# Designing a nanobody against a Selenomonas helix-turn-helix protein

The target is a putative YlxM/p13-like helix-turn-helix protein from Selenomonas.

Target sequence: MNQKSKDARSQLKRATRREFERLVYEAMLTPMQEHIIRLHIVKDVSVPIIAMRMALSETTVRNNLAAIYDKVAKI

Starting nanobody, numbered sequentially along the chain: QVQLVESGGGLVRTGGSLRLSCAASGSTSGLSAFKWYRQAPGLQREWIATIFRSGKTKYASSVEGRFTGSRENEETVYLYLNNLEPEDTAVYYCEVFNPDTRQRYWGQGTQVTVSS

Computed backbone of the complex, before any changes:
Amino acid sequence: MNQKSKDARSQLKRATRREFERLVYEAMLTPMQEHIIRLHIVKDVSVPIIAMRMALSETTVRNNLAAIYDKVAKI
Amino acid sequence: QVQLVESGGGLVRTGGSLRLSCAASGSTSGLSAFKWYRQAPGLQREWIATIFRSGKTKYASSVEGRFTGSRENEETVYLYLNNLEPEDTAVYYCEVFNPDTRQRYWGQGTQVTVSS
């Protein structure tokens, strides 16, 4: 994960509720991506558990997290 | 509450240009980026552009290179529509979001009609 994506992840983790909602809106996340990021960042659910709950592979969850962080970095 | 008003639509020939405006009023502090959407009859609403608070812009591939967004200030944005085609005929809407209330706002839209 590149530095801009690491910065975006940190920004999401440190965000107030207001800032998190703004970032999600502005990043143009897909419905699946929004579900993933709320579980992972807001609810602190691990990738394996997200994958199980959403019937996805762990690779798919990680790829979508990377895409989410890339979208946030481009705001 | 926030009110949005889109304007600047009209009837133009293929190859023509228009400038759309979106003006926000009311409780406008802290609003998100402005997004432009359009909806043609019988079709789903389509995202076409985002104008961020920084002035940075993003576009859907269907309009990239032909449409340009810009921000005048925190409450007003424009969308320049160039090289218009009949397929661009639609009602154009702008949208903003209040992250405190999680409410989205959009206006009545402005009609763009492109004749051949």

All structures and outcomes here are computed predictions, and real binding may differ.

## Variant 1

Q: Could V96W with P99D strengthen binding?

A: No, predicted binding falls sharply. In the starting template's CDR3, Val96 grazes target Tyr25, while Pro99 rests against target Arg18, Glu21 and Arg22. The variant has no reliable pose, and either mutation could be responsible.

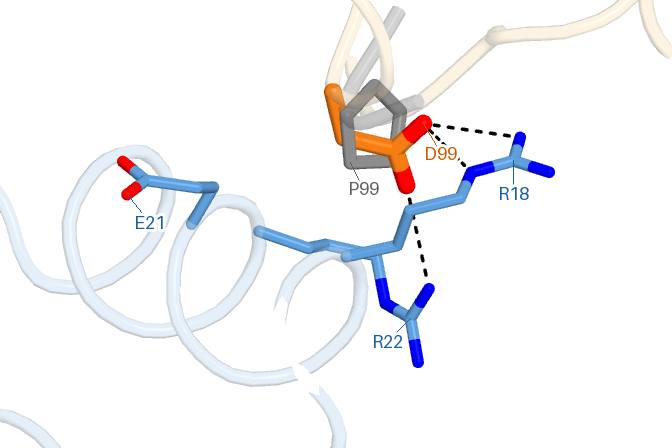
P99D near target Arg18, Glu21 and Arg22, with the old side chain gray, the new one orange and target residues blue. The close-ups each come from a single predicted structure, whose polar contacts are dashed; the text follows the consensus of the predictions, so the two can differ.

## Variant 2

Q: Does R53E tend to improve or spoil binding?

A: It tends to improve it in the model. Arg53 in CDR2 has no lasting contact. Glu53 forms salt bridges with target Arg18 and Arg22, packs against Arg22 and makes a backbone hydrogen bond to target Glu26. Here these contacts probably outweigh having Glu26's like charge nearby. R53E joins the template.

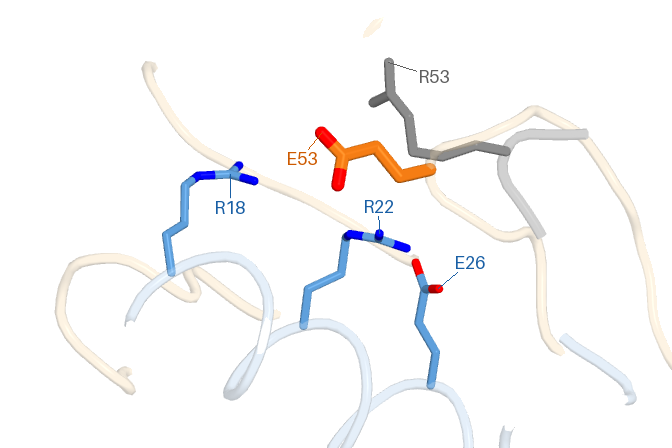
R53E with target Arg18, Arg22 and Glu26.

## Variant 3

Q: Is P99D alone a stronger or weaker binder than the template?

A: A much weaker one, by prediction. Replacing the proline that lies against target Arg18, Glu21 and Arg22 is enough to leave no dependable pose, even though aspartate could pair with arginine. The ring may both fit this surface and hold CDR3 in shape.

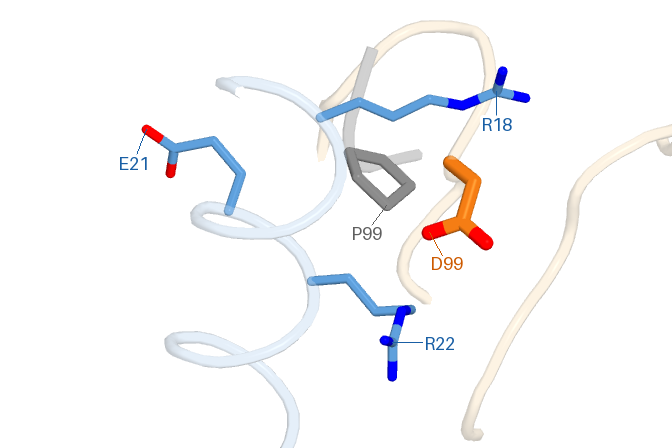
P99D beside target Arg18, Glu21 and Arg22.

## Variant 4

Q: Would I regret ordering E53Q with P99G?

A: Probably; modelled binding gets far worse. Glutamine cannot keep Glu53's salt bridges to target Arg18 and Arg22, and glycine lacks Pro99's packing surface and rigidity. No convincing pose emerges, and the two effects cannot be separated.

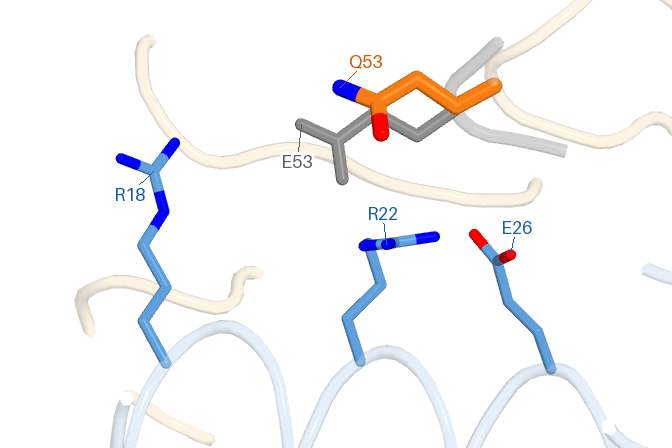
E53Q with target Arg18, Arg22 and Glu26.

## Variant 5

Q: Could K35M boost binding?

A: No, it is expected to stay about level. Lys35 in CDR1 hydrogen-bonds to the backbone of target Tyr25 and packs against Tyr25 and Met28. Methionine gives up the bond, keeps the packing and also touches target Glu26, apparently an even trade. The template keeps Lys35.

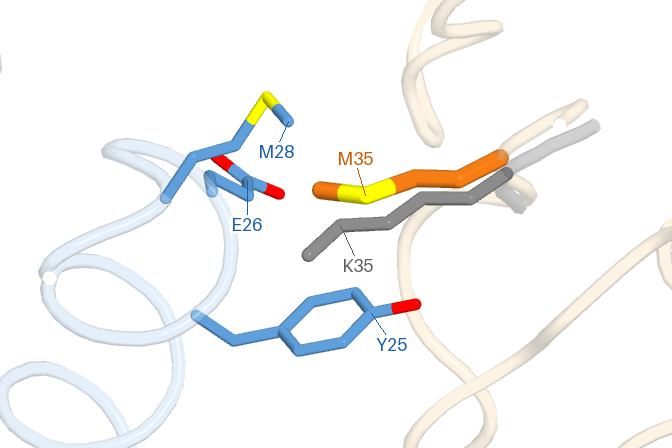
K35M with target Tyr25, Glu26 and Met28.

## Variant 6

Q: Do F97Y and R104Y together help or harm binding?

A: They harm it in the prediction. In CDR3, Tyr97 keeps phenylalanine's packing on target Glu21 and Tyr25 and adds a hydrogen bond to Glu21. Tyr104 lies against Tyr25 as arginine does. CDR1 also gains hydrogen bonds to target Glu26, so the contacts do not explain the decline.

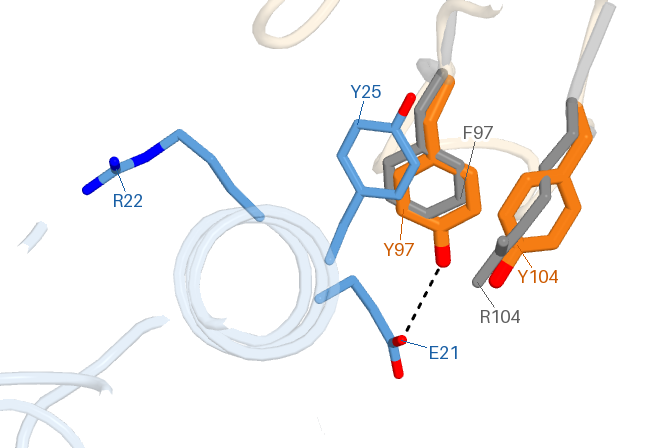
F97Y and R104Y near target Glu21, Arg22 and Tyr25.

## Variant 7

Q: Which describes F97L with R104K: stronger than the template, or weaker?

A: Stronger, as modelled. Both smaller side chains still meet target Tyr25, though Leu97 no longer reaches target Glu21. Binder Ser32 and Glu95 gain contacts with Tyr25, and Ala33 regains a backbone hydrogen bond to target Glu26, while Glu53 loses its salt bridge to target Arg18. Less bulk may let the loops settle around the tyrosine. Both mutations enter the template, with neither earning sole credit.

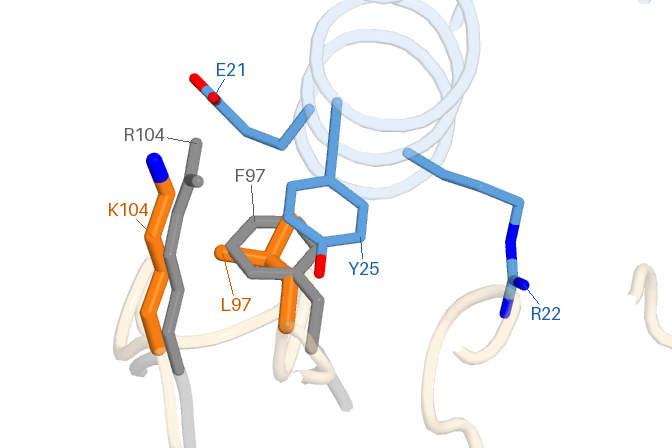
F97L and R104K near target Glu21, Arg22 and Tyr25.

## Variant 8

Q: Is P99V an order I would regret?

A: Probably; predicted binding drops steeply. Valine covers target Arg18 and Arg22 as proline does, and also touches Glu21. However, binder Gly30, Ala33 and Lys56 lose hydrogen bonds to target Arg18, Glu26 and Lys74, respectively. This suggests that proline helps position the wider interface.

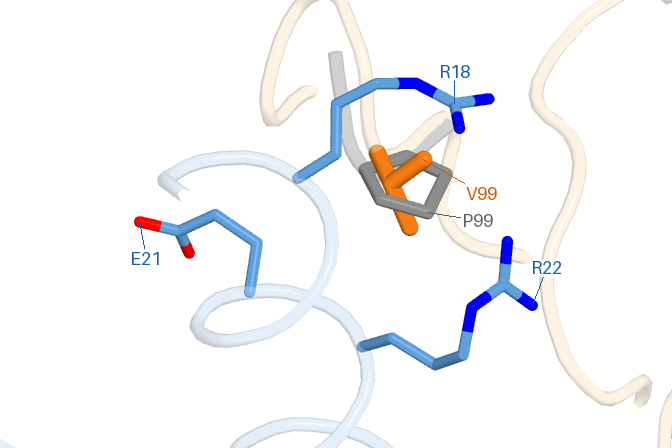
P99V against target Arg18, Glu21 and Arg22.

## Variant 9

Q: Could L97S tighten binding?

A: No, a large loss is predicted. Serine still touches target Tyr25, but a small polar group probably covers the aromatic ring less well than leucine. Binder Ala33 also loses its backbone hydrogen bond to target Glu26, although Glu53 recovers its salt bridge to target Arg18.

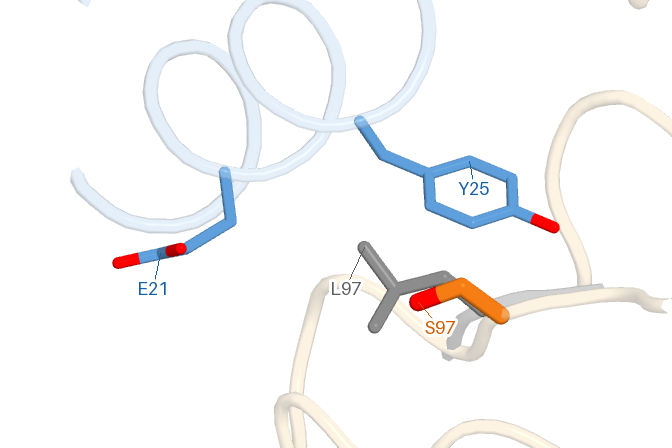
L97S with target Glu21 and Tyr25.

## Variant 10

Q: Does L31D with R102D tend to improve or spoil binding?

A: It spoils it badly in the model. Leu31 in CDR1 only brushes target Arg22, while Arg102 in CDR3 packs against target Glu21 and forms a salt bridge with it. The variant has no reliable pose. Asp102 might repel Glu21, but its effect is not isolated.

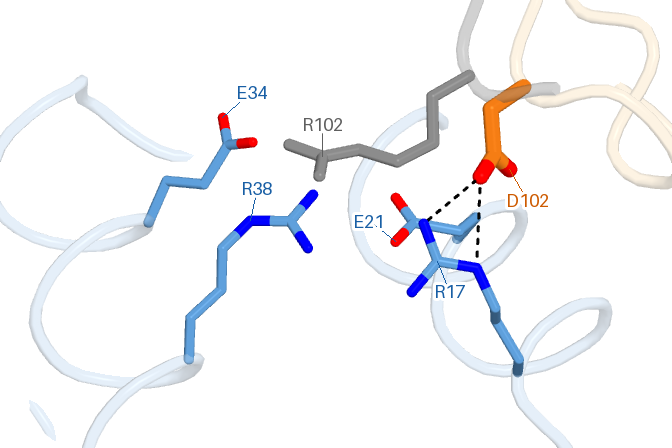
R102D among target Arg17, Glu21, Glu34 and Arg38.

## Variant 11

Q: Do S29F, E53S and L97F make a stronger binder or a weaker one?

A: A weaker one, by prediction. Position 29 in CDR1 has no steady contact before or after. Ser53 loses Glu53's light touch on target Arg22, and Phe97 adds target Glu21 to its Tyr25 contact. These small shifts do not single out a cause.

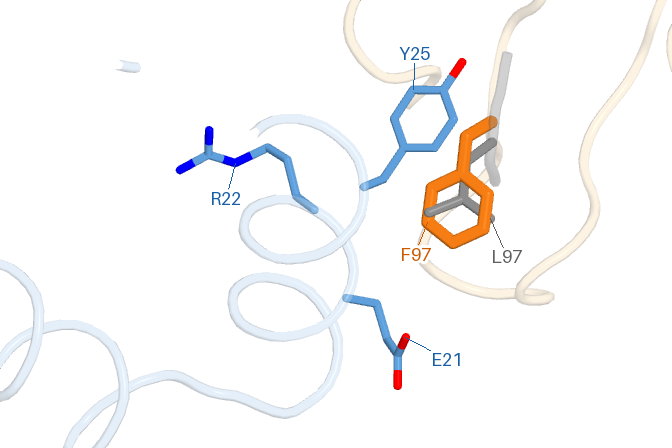
L97F with target Glu21, Arg22 and Tyr25.

## Variant 12

Q: Would I regret ordering P99K with D100T?

A: Probably; binding is expected to be far worse. Lys99 loses proline's contact with target Arg22 and brings a positive charge close to target Arg18. Thr100 replaces aspartate's salt bridge to Arg18 with a hydrogen bond, and binder Gly30 loses its bond to that arginine. Losing the proline could suffice, as earlier variants suggest.

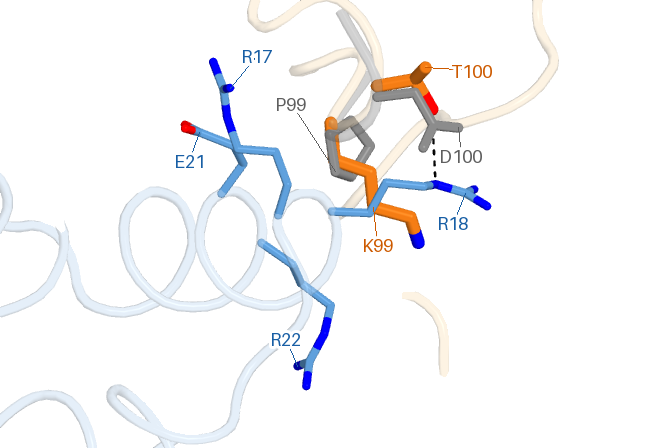
P99K and D100T near target Arg17, Arg18, Glu21 and Arg22.

## Variant 13

Q: Could L97F with D100S enhance binding?

A: No, modelled binding stays about level. Phe97 touches target Glu21 as well as Tyr25, while Ser100 gives up the salt bridge to target Arg18 and merely grazes it. Binder Glu53 now pairs with Arg18, which may compensate. Neither mutation is kept.

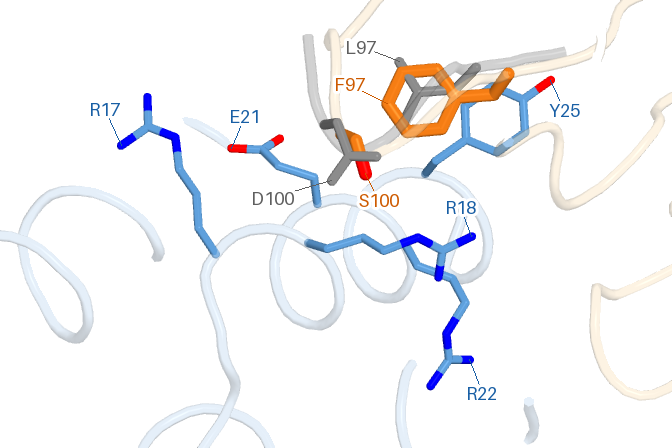
L97F and D100S with target Arg17, Arg18, Glu21, Arg22 and Tyr25.

## Variant 14

Q: Is G30D with F52R likely to improve binding or spoil it?

A: The prediction is that it suffers. Asp30 in CDR1 trades glycine's backbone hydrogen bond to target Arg18 for a salt bridge. Arg52 in CDR2 keeps phenylalanine's packing on target Glu26 and Ile75 and adds a salt bridge to Glu26. Yet binder Ala33 and Lys56 lose hydrogen bonds, so the new charge pairs may come at the cost of overall fit.

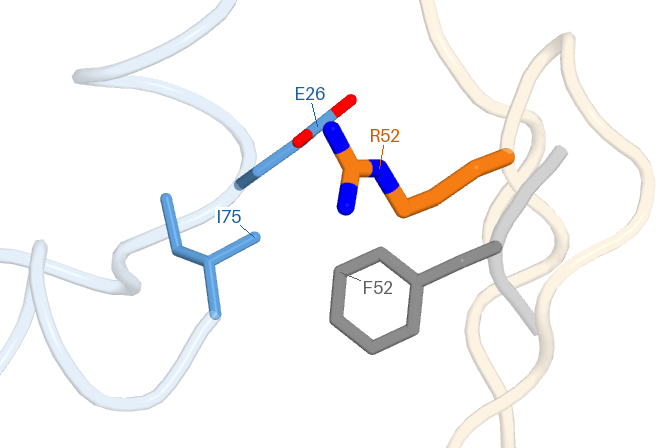
F52R with target Glu26 and Ile75.

## Variant 15

Q: With A33G, K56R and R102L, is the binder stronger or weaker than the template?

A: Stronger, according to the model. Gly33 in CDR1 loses alanine's packing on target Glu26 but keeps the backbone hydrogen bond. Arg56 in CDR2 rests against target Lys74, replacing lysine's packing on Ile75 and its bonds to the Lys74 and Ile75 backbone. Leu102 still touches target Glu21, losing the salt bridge but also a like charge near target Arg38.

Binder Glu53 and Val96 gain backbone hydrogen bonds to target Glu26 and Tyr25, respectively, perhaps reflecting closer seating. All three mutations join the template, their separate contributions unknown.

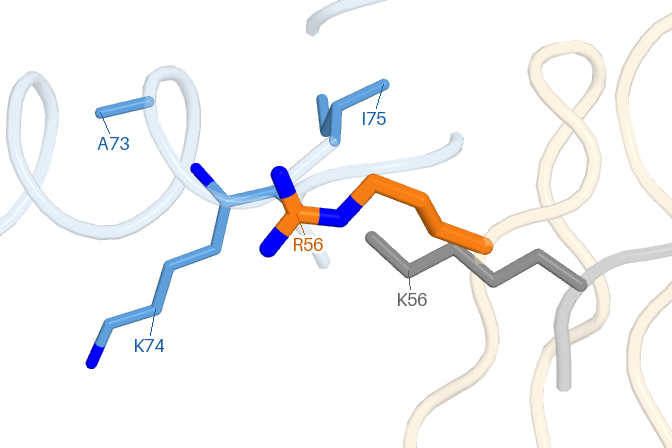
K56R beside target Ala73, Lys74 and Ile75.

## Variant 16

Q: Is S32P something I would regret ordering?

A: Probably; computed binding is much weaker. In CDR1, Pro32 keeps serine's contact with target Tyr25 and also reaches target Arg22, while binder Pro99 loses its packing on that arginine. The new ring may distort CDR1 or displace CDR3.

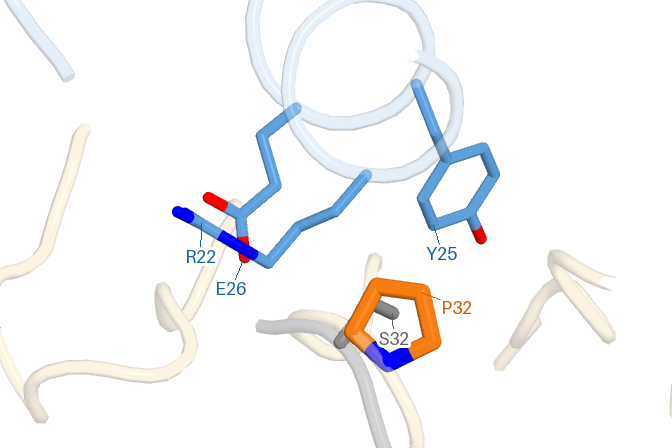
S32P with target Arg22, Tyr25 and Glu26.

## Variant 17

Q: Could E53D with V96M boost binding?

A: No, it is predicted to fall a long way. Asp53 keeps the charge but loses Glu53's contacts with target Arg22 and Glu26, perhaps because it is shorter. Met96 only skims target Tyr25, without Val96's backbone hydrogen bond. Either loss could matter.

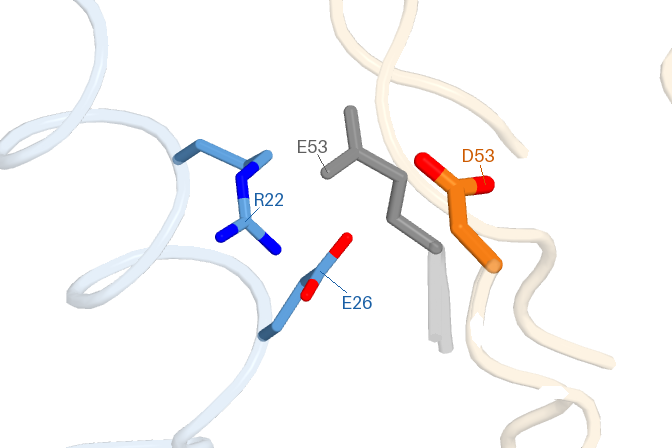
E53D near target Arg22 and Glu26.

## Variant 18

Q: Does E53R tend to improve or spoil binding?

A: It seems to do neither in the model. Arginine replaces the salt bridge to target Arg22 with a like-charge encounter, yet keeps the packing there and the backbone hydrogen bond to target Glu26. In this template, reach may matter more than charge, so the earlier benefit of R53E appears to depend on its surroundings. Glu53 stays.

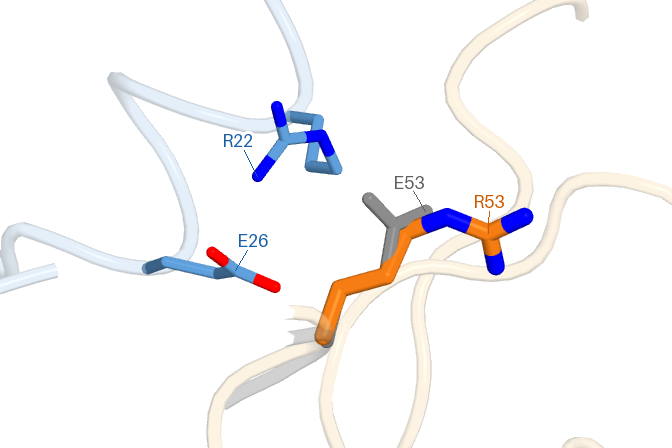
E53R with target Arg22 and Glu26.

## What the predictions favor

The best design is variant 15, carrying A33G, R53E, K56R, F97L, R102L and R104K. It is predicted to bind far better than the starting nanobody, with a confidently modelled interface.

Final sequence: QVQLVESGGGLVRTGGSLRLSCAASGSTSGLSGFKWYRQAPGLQREWIATIFESGRTKYASSVEGRFTGSRENEETVYLYLNNLEPEDTAVYYCEVLNPDTLQKYWGQGTQVTVSS

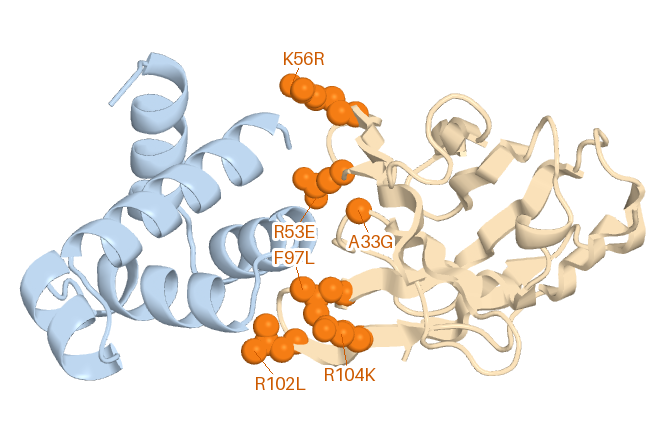
The final complex, with the target pale blue, the binder pale orange and side chains that differ from the start as orange spheres.

Target Tyr25 is the hub, surrounded by binder Ser32, Lys35, Glu95, Val96, Leu97 and Lys104. The predictions favor a hydrophobic side chain at 97, with leucine plus Lys104 the best pairing tried, and they tolerate methionine at 35. Binder Trp47 and Phe52 supply aromatic packing against target Met28 and Ile75, respectively.

At target Arg18 and Arg22, the clearest preference is for binder Pro99, since every variant replacing it fares far worse. Position 53 appears to suit a long side chain that reaches Arg22. Asp100 pairs with Arg18, though that salt bridge seems dispensable when Glu53 takes over. Gly33, Arg56 and Leu102 are favored as a set, meeting target Glu26, Lys74 and Glu21.

The predictions argue against replacing Pro99, placing proline at 32 or serine at 97, and assuming that extra salt bridges will help. This target appears to reward well-seated loops more than added charge pairs.